# Side-chain substitutions in an antibody Fv designed against RusA

The starting design is an antibody Fv that sits against its target, RusA, using both variable domains.

Target sequence: MAETITVTVPKALWMSENDRLHWQTKRRKTAALRALGAAEARRQHVPKLQAPVHVMARIKYPTATRADPNNANSTTKPLVDGFTDAGVWDDDDGTRVLGPDHRRAPGKAPKGCHVIEFIITSQAVPF

Starting design: VH: QVQLQESGPGLVKPSQTLSLTCSFSGFSADDPFNWLGWIRQPSGKGLEWLAYIASDDAAEYNPSLKSRLTISKDTSKNQVSLKITSVTAADTAVYFCARIYTLTFDYWGQGTLVTVSS VL: DIQMTQSTSSLSASVGDRVTITCRASQRISKQLAWYQQKPGKAVKLLIYYANRLASGVPSRFSGSGSGTDYTLTISSLQQEDFATYFCQQYDSSPTTFGQGTKLEIK

Here is the predicted structure of the unmutated complex.
């Protein structure tokens, strides 16, 4: 059983593992991304899934430059924490969420943002 | 409460520059999620996206019109503007301003008719 | 550029009818598809985003579906206020593009 959450991340909130950010800036962006993840999960009426879950992040970049999608973890991890906050699954210690794994999506995002398609698959065996 | 209202000249002569202004309220153009865009509709025809301006002032234009378009915003006045140079009768349309949230146009103005005629 | 085609330019229907409006993209758009309602003298209204998500304040008789290149808007029981023109929009790739519109008229 799989669900999709699509998140548009404005350039102002995007973080890469390669960025050298002041700690206050990183904290502010992390908090904003977590809030965004929660808001988008609620706005999209994402149903509750049975944990454990696997999360794949497919990322459409606004440029053609080759970026390692795994460096997006600084952005995608807070977003996924927001999905937890919105109740998309129960996760009491972070062991019930596998990933996010990262892939680059084909095509080009509009200037000023990245577009992330989160594909979320329940790993629970039906009783 | 989100509102947008377009203001334009009504009538413009061929070869002149069409200038449009949109006044908005109920949201901040400084918010990373609030972008602004322009769409037009010739009489009896479909919608054509013209331009948007993102929260960080990055702009994108419809490639078919890009050489003639300029979008700008003034966040202190809650305004976004569009200029179209070298207008012809083909530019006669109702012009809409809209807020863009997550790449969709979630609030629109009522539109302003611009006629290009001698 | 991605072309959006609404093959039906107008439909006639009666109050209470179930109505389906279709939209086809020239290439796959990963459900980044919105539907809009336009009435004369009124601001255009967002109805559906991400192919099937209802926008805030939109009546539940509206629904969206589709994937890949083929998308539909359905009105399950048509009301008097639903007579309008409906447009689809793809926002998967720049430039964002609209369908030509489908006008829903009283039969």
């Amino acid at each position: 059983m799989a669900e999709t959450i699509t998140v548009t991340v404005p350039k102002a909130l995007w973080m890469s593992e390669n960025d050298r950010l002041h700690w206050q800036t990183k904290r502010r962006k992390t908090a904003a991304l977590r809030a965004l993840g929660a808001a988008e999960a609620r706005r999209q009426h994402v149903p509750k899934l049975q944990a454990p879950v696997h999360v794949m992040a497919r990322i459409k970049y606004p440029t053609a430059t080759r970026a390692d999608p795994n460096n997006a973890n600084s952005t995608t991890k807070p977003l996924v924490d927001g999905f937890t906050d919105a109740g998309v699954w129960d996760d009491d210690d972070g062991t019930r969420v596998l990933g996010p794994d990262h892939r680059r999506a084909p095509g080009k995002a509009p200037k000023g943002c990245h577009v992330i398609e989160f594909i979320i698959t329940s790993q629970a065996v039906p009783f | 409460q989100v509102q947008l209202q377009e203001s334009g000249p009504g009538l413009v002569k061929p070869s002149q520059t069409l200038s449009l202004t949109c006044s908005f309220s109920g949201f901040s153009a400084d918010d990373p999620f609030n972008w602004l865009g322009w769409i037009r509709q010739p009489s009896g025809k479909g919608l054509e996206w013209l331009a948007y301006i993102a929260s960080d002032d990055a702009a994108e234009y419809n490639p078919s019109l890009k050489s003639r378009l300029t979008i700008s915003k003034d966040t202190s006045k809650n305004q976004v503007s569009l200029k179209i140079t070298s207008v012809t009768a083909a530019d006669t349309a109702v012009y809409f301003c809209a807020r863009i949230y997550t790449l969709t146009f979630d609030y629109w103005g009522q539109g302003t008719l611009v006629t290009v005629s001698s | 550029d991605i072309q959006m085609t609404q093959s039906t330019s107008s439909l006639s229907a009666s109050v209470g009818d179930r109505v389906t409006i279709t939209c086809r993209a020239s290439q796959r758009i990963s459900k980044q598809l919105a539907w809009y309602q336009q009435k004369p003298g009124k601001a255009v209204k967002l109805l559906i985003y991400y192919a099937n998500r209802l926008a805030s304040g939109v009546p539940s008789r509206f629904s969206g579906s589709g994937s890949g290149t083929d998308y539909t808007l359905t009105i399950s029981s048509l009301q008097q206020e639903d007579f309008a023109t409906y447009f689809c929009q793809q926002y998967d790739s720049s430039p964002t593009t609209f369908g030509q519109g489908t006008k829903l008229e009283i039969k």

Nothing here is measured in a lab: the structures are predicted, and each effect is judged from the computed interface. Antibody residues are labelled heavy or light and numbered sequentially along each chain, and residues without either label belong to RusA.

Heavy Pro32 and Phe33 rest on RusA's Pro10, while heavy Trp35, Tyr52 and Glu60 meet the stretch from Lys111 to Cys113. CDR-H3 reaches the target's Thr8, Arg43 and Pro110. Light Tyr49 and Arg53 lie against the helix carrying Arg43 and Gln44, light Tyr50 covers Thr4 and Thr6 on a strand, and light Asp92 pairs with Lys60. Each mutant is compared with the parent sequence, meaning the best design up to that point.

1. Heavy Phe33→Asp replaces a CDR-H1 ring that lies against RusA's Pro10 and Leu36. Predicted affinity decreases sharply, and the mutant has no reliable binding pose. A charged group is probably costly to bury against these nonpolar side chains.

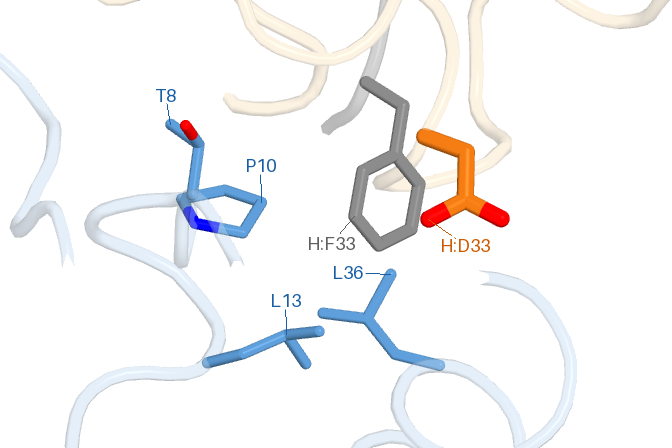
Heavy Phe33→Asp, with the old side chain in gray, the new one in orange, and target residues including Pro10 and Leu36 in blue. Throughout, dashed lines are the polar contacts of just the one model drawn; a bond that most other predictions lack is treated as absent in the text.

2. Heavy Trp35→Glu changes the CDR-H1 residue covering the target's Gly112 and Cys113. The result is a large decrease in predicted affinity, with no dependable placement of the antibody. Glycine leaves the backbone accessible to a flat ring, and a flexible, charged glutamate is likely a poor stand-in.

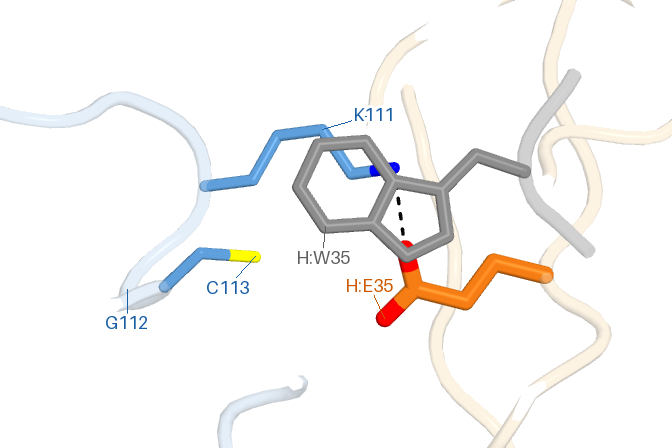
Heavy Trp35→Glu beside RusA's Lys111, Gly112 and Cys113.

3. Heavy Thr102→Ser removes a methyl group from a CDR-H3 residue that touches the target's Thr8 and hydrogen bonds to Arg43. Predicted affinity increases greatly, and this mutant becomes the parent sequence. The serine hydrogen bonds to Thr8 in this model. Losing the branch may let the hydroxyl settle more easily into a tight space.

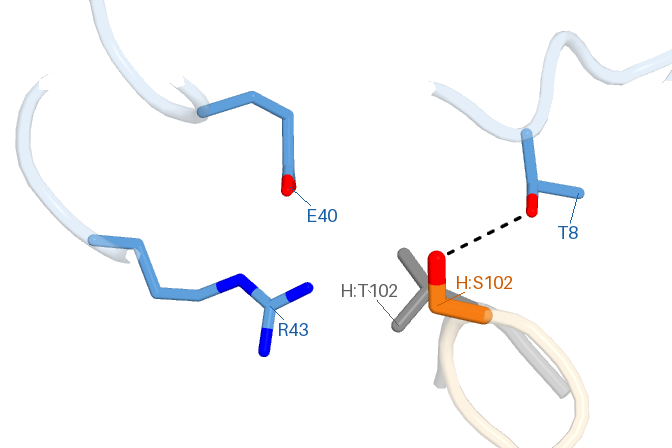
Heavy Thr102→Ser with RusA's Thr8, Glu40 and Arg43.

4. Heavy Tyr101→Ser shrinks the neighboring residue, which hydrogen bonds to Glu40 and leans on Arg43 in the target helix. Predicted affinity decreases steeply, and no trustworthy pose emerges. Serine keeps a hydroxyl but presumably lacks the reach and surface to serve both partners.

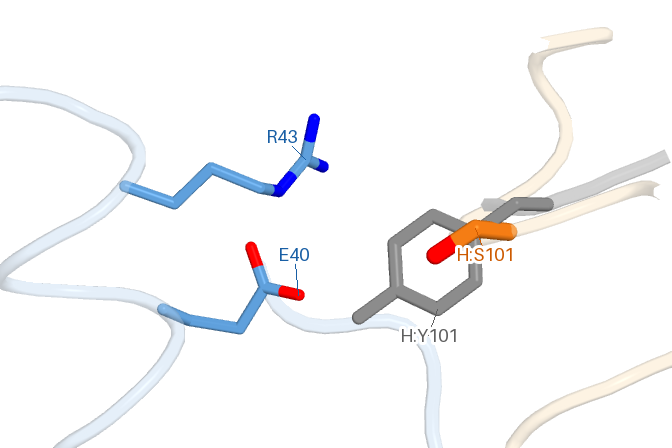
Heavy Tyr101→Ser facing RusA's Glu40 and Arg43.

5. Heavy Tyr101→Lys puts a long, positive side chain in place of the same contacts with Glu40 and Arg43. Again there is a large decrease in predicted affinity, and the pose is uncertain. Lysine could in principle pair with Glu40, but it has no ring to lay against Arg43 and may repel it.

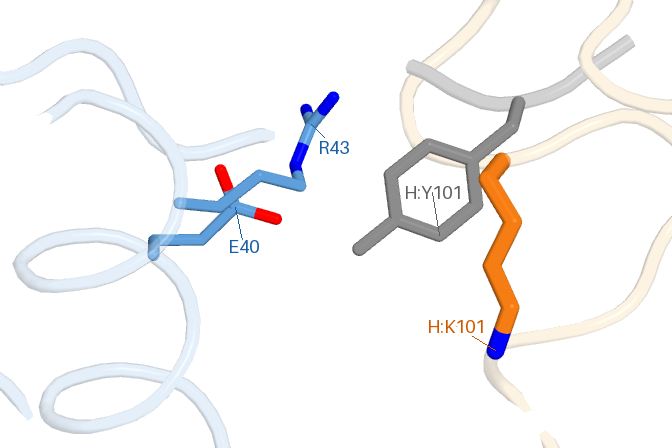
Heavy Tyr101→Lys facing RusA's Glu40 and Arg43.

6. Light Lys31→Asn alters a CDR-L1 residue with no consistent target contact. Predicted affinity increases, and the substitution is kept. The asparagine hydrogen bonds to RusA's Thr6, suggesting that a short amide suits this strand. Nearby, light Arg53 gains a salt bridge to Glu3, while light Tyr50 trades a hydrogen bond with Glu117 for one with Thr8 and also meets Gln44.

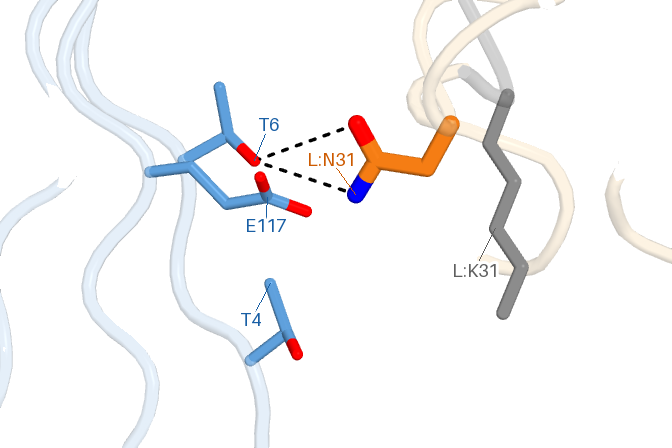
Light Lys31→Asn near RusA's Thr4, Thr6 and Glu117.

7. Heavy Pro32→Thr/Tyr101→Phe/Ser102→Gly changes two loops at once. In the parent sequence, the proline touches RusA's Pro10 and Ala12, the tyrosine engages Glu40 and Arg43, and the serine now hydrogen bonds to Arg43. Predicted affinity decreases markedly, leaving no credible pose. Lost hydroxyls and looser loops are both plausible causes, but no single substitution can be blamed.

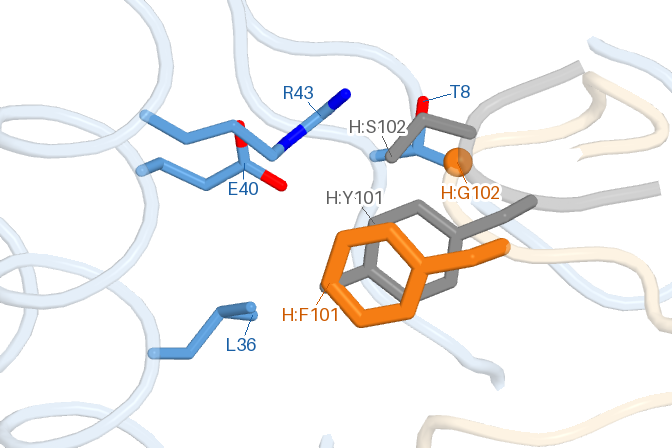
Heavy Tyr101→Phe/Ser102→Gly with RusA's Thr8, Leu36, Glu40 and Arg43.

8. Light Arg53→Ile replaces a CDR-L2 residue that forms a salt bridge with the target's Glu3, hydrogen bonds to the Thr4 backbone and touches Gln44. Predicted affinity decreases. Isoleucine retains only the Gln44 contact, so the arginine's polar interactions probably matter. Losses elsewhere include the bond from heavy Tyr101 to Glu40.

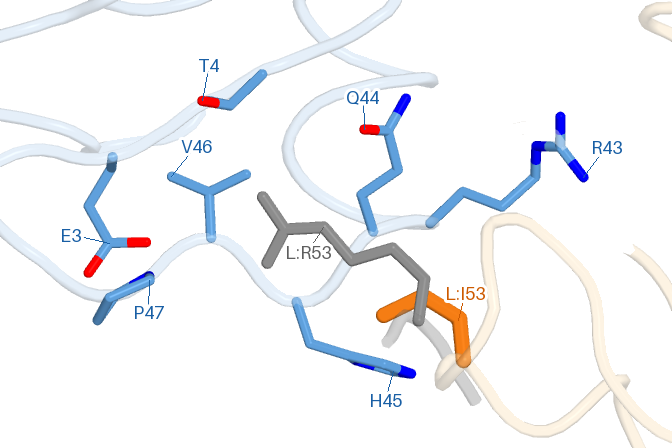
Light Arg53→Ile among target residues including Glu3, Thr4 and Gln44.

9. Heavy Glu60→Ser shortens a CDR-H2 residue that only grazes RusA's Pro110 and Lys111 in the parent sequence. An increase in predicted affinity carries this mutant forward. Serine sits against Lys111, and a compact side chain may fit beside this loop better than a long one that forms no salt bridge.

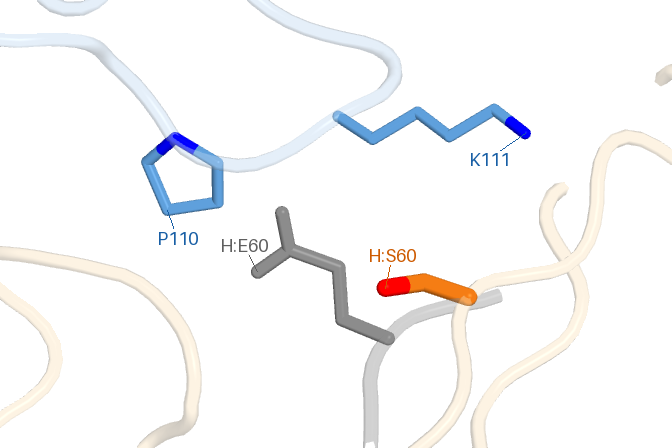
Heavy Glu60→Ser beside RusA's Pro110 and Lys111.

10. Heavy Tyr52→Arg changes a CDR-H2 residue that hydrogen bonds to the backbone of the target's Lys111. Here predicted affinity decreases. Arginine makes the same bond, so the contacts do not explain the result. Placing a positive charge near the lysine, or losing the ring, may be responsible.

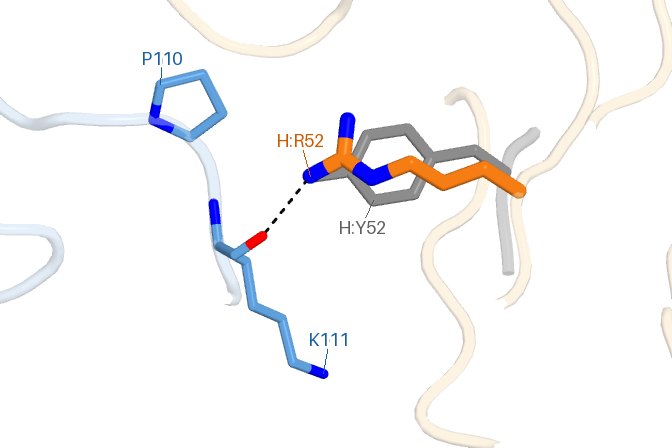
Heavy Tyr52→Arg next to RusA's Pro110 and Lys111.

11. Light Asp92→Lys reverses the charge of a CDR-L3 residue that holds RusA's Lys60 through a salt bridge and a backbone hydrogen bond. Predicted affinity decreases strongly, and the complex cannot be modelled with confidence. The likely cause is that an attractive pair has become a repulsive one.

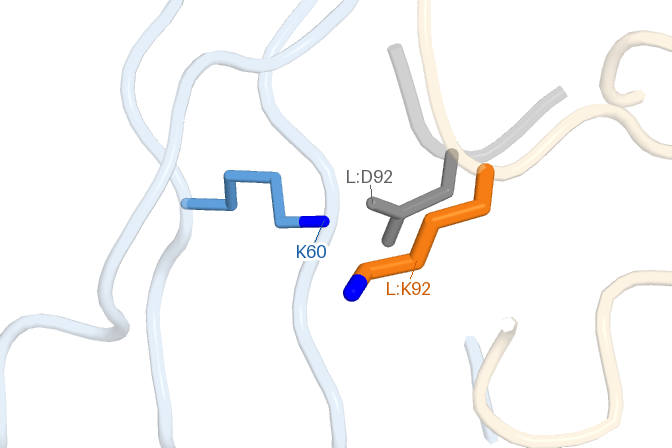
Light Asp92→Lys opposite RusA's Lys60.

12. Heavy Phe33→Val/heavy Ala58→Asp/light Ala55→Gln spans both chains. The phenylalanine rests on the target's Pro10, Leu13 and Leu36, heavy Ala58 brushes Lys111, and light Ala55 has no stable contact. Predicted affinity increases, and all three enter the parent sequence. Heavy Asp58 forms salt bridges with Lys11 and Lys111, heavy Asp56 also pairs with Lys11, and heavy Trp35 reaches Pro10. The valine only skims Pro10 and Leu36, as the glutamine does Arg43. The new charge pairs offer a plausible explanation, though no substitution is tested alone.

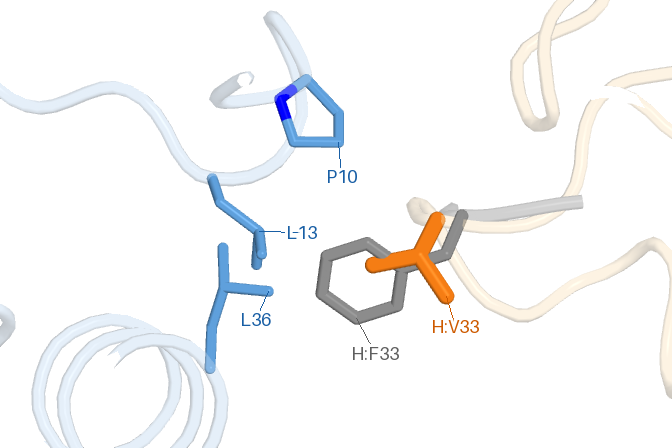
Heavy Phe33→Val with RusA's Pro10, Leu13 and Leu36.

13. Heavy Ser60→Asp puts a negative charge where serine lies against the target's Lys111. Predicted affinity is essentially unchanged, so serine stays. Aspartate touches Lys111 in the same way, without a salt bridge. Together with the glutamate result, this suggests that length matters more than charge here.

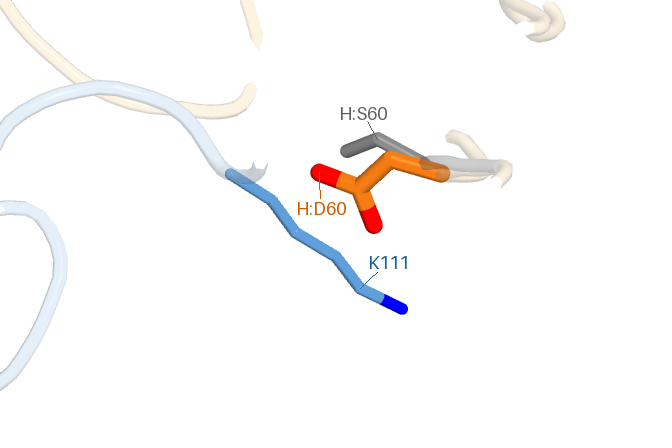
Heavy Ser60→Asp beside RusA's Lys111.

14. Light Tyr49→Trp enlarges a framework residue that lies on RusA's Arg43 and Gln44 and hydrogen bonds to the side chain and backbone of Arg43. Predicted affinity holds about level, and the parent sequence is retained. Tryptophan loses those bonds but still covers both residues and reaches Thr6. Several contacts shift elsewhere, and the gains and losses may cancel.

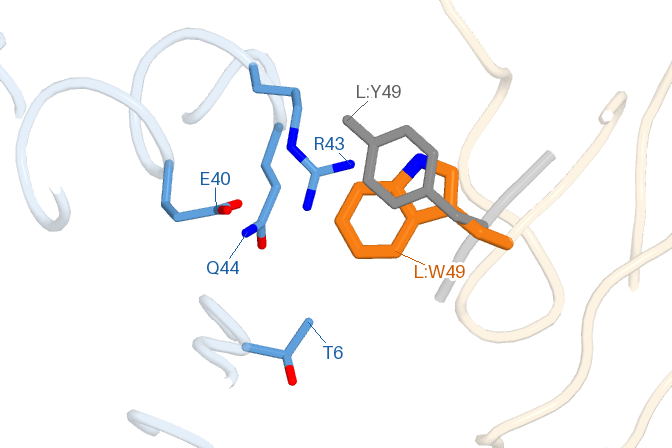
Light Tyr49→Trp with RusA's Thr6, Glu40, Arg43 and Gln44.

15. Heavy Pro32→Leu replaces the CDR-H1 proline nestled against the target's Pro10, Ala12 and Leu13. This brings a decrease in predicted affinity. Leucine keeps only the Leu13 contact, which suggests that proline's compact, rigid shape matters beyond its being nonpolar.

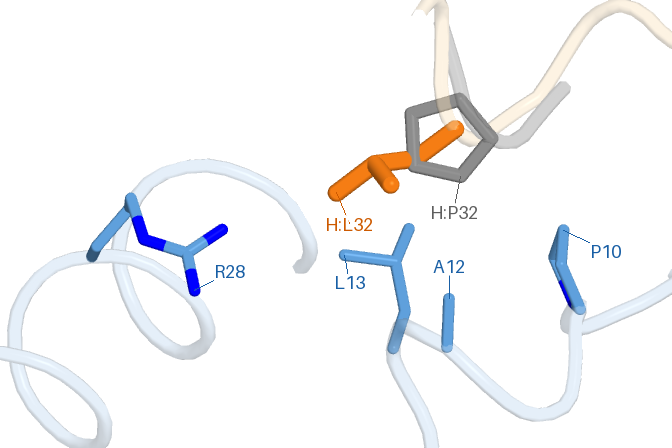
Heavy Pro32→Leu near RusA's Pro10, Ala12 and Leu13.

16. Light Tyr49→Phe removes the hydroxyl from the residue that hydrogen bonds to RusA's Arg43 and also touches Gln44. There is no appreciable change in predicted affinity, and tyrosine stays. Phenylalanine still lies against both residues. As with tryptophan, the ring appears to count for more than the hydrogen bonds.

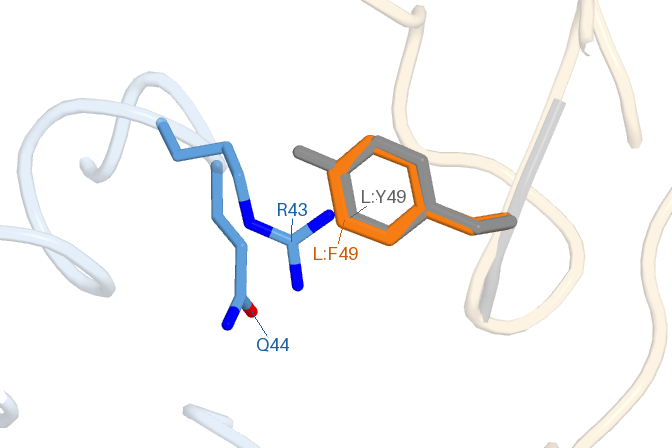
Light Tyr49→Phe against RusA's Arg43 and Gln44.

The best design in the series is mutant 12, whose predicted affinity is far above that of the start and whose interface is modelled with confidence. It carries heavy Phe33→Val/Ala58→Asp/Glu60→Ser/Thr102→Ser and light Lys31→Asn/Ala55→Gln.

Final design: VH: QVQLQESGPGLVKPSQTLSLTCSFSGFSADDPVNWLGWIRQPSGKGLEWLAYIASDDDASYNPSLKSRLTISKDTSKNQVSLKITSVTAADTAVYFCARIYSLTFDYWGQGTLVTVSS VL: DIQMTQSTSSLSASVGDRVTITCRASQRISNQLAWYQQKPGKAVKLLIYYANRLQSGVPSRFSGSGSGTDYTLTISSLQQEDFATYFCQQYDSSPTTFGQGTKLEIK

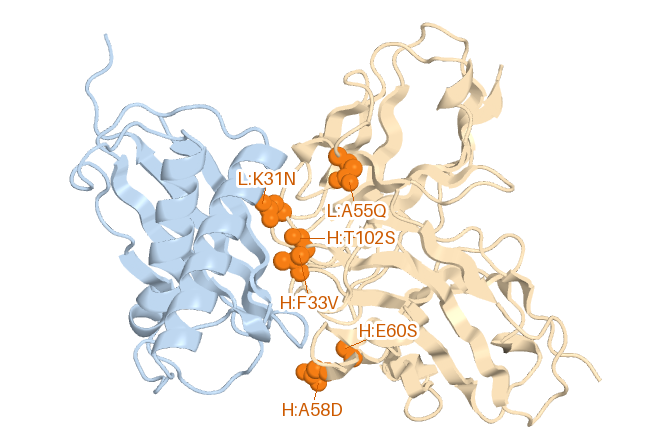
The final complex, with RusA in pale blue, the antibody in pale orange and the side chains that differ from the start as orange spheres.

Against RusA, the predictions favor well-fitted rings at the main contacts: heavy Pro32 on the patch around Pro10, heavy Trp35 over Gly112 and Cys113, heavy Tyr52 by Lys111, and heavy Tyr101 across Glu40 and Arg43. Light position 49 accepts any of the three aromatic residues tried. Small polar side chains are preferred at heavy 102 (serine), heavy 60 (serine or aspartate) and light 31 (asparagine).

The predictions also favor complementary charges, with light Asp92 at Lys60, light Arg53 at Glu3 and, less certainly, heavy Asp56 at Lys11 and heavy Asp58 at Lys11 and Lys111. They disfavor acidic residues at heavy 33 and 35, positive ones at heavy 52, heavy 101 and light 92, and trading light Arg53 for a nonpolar side chain.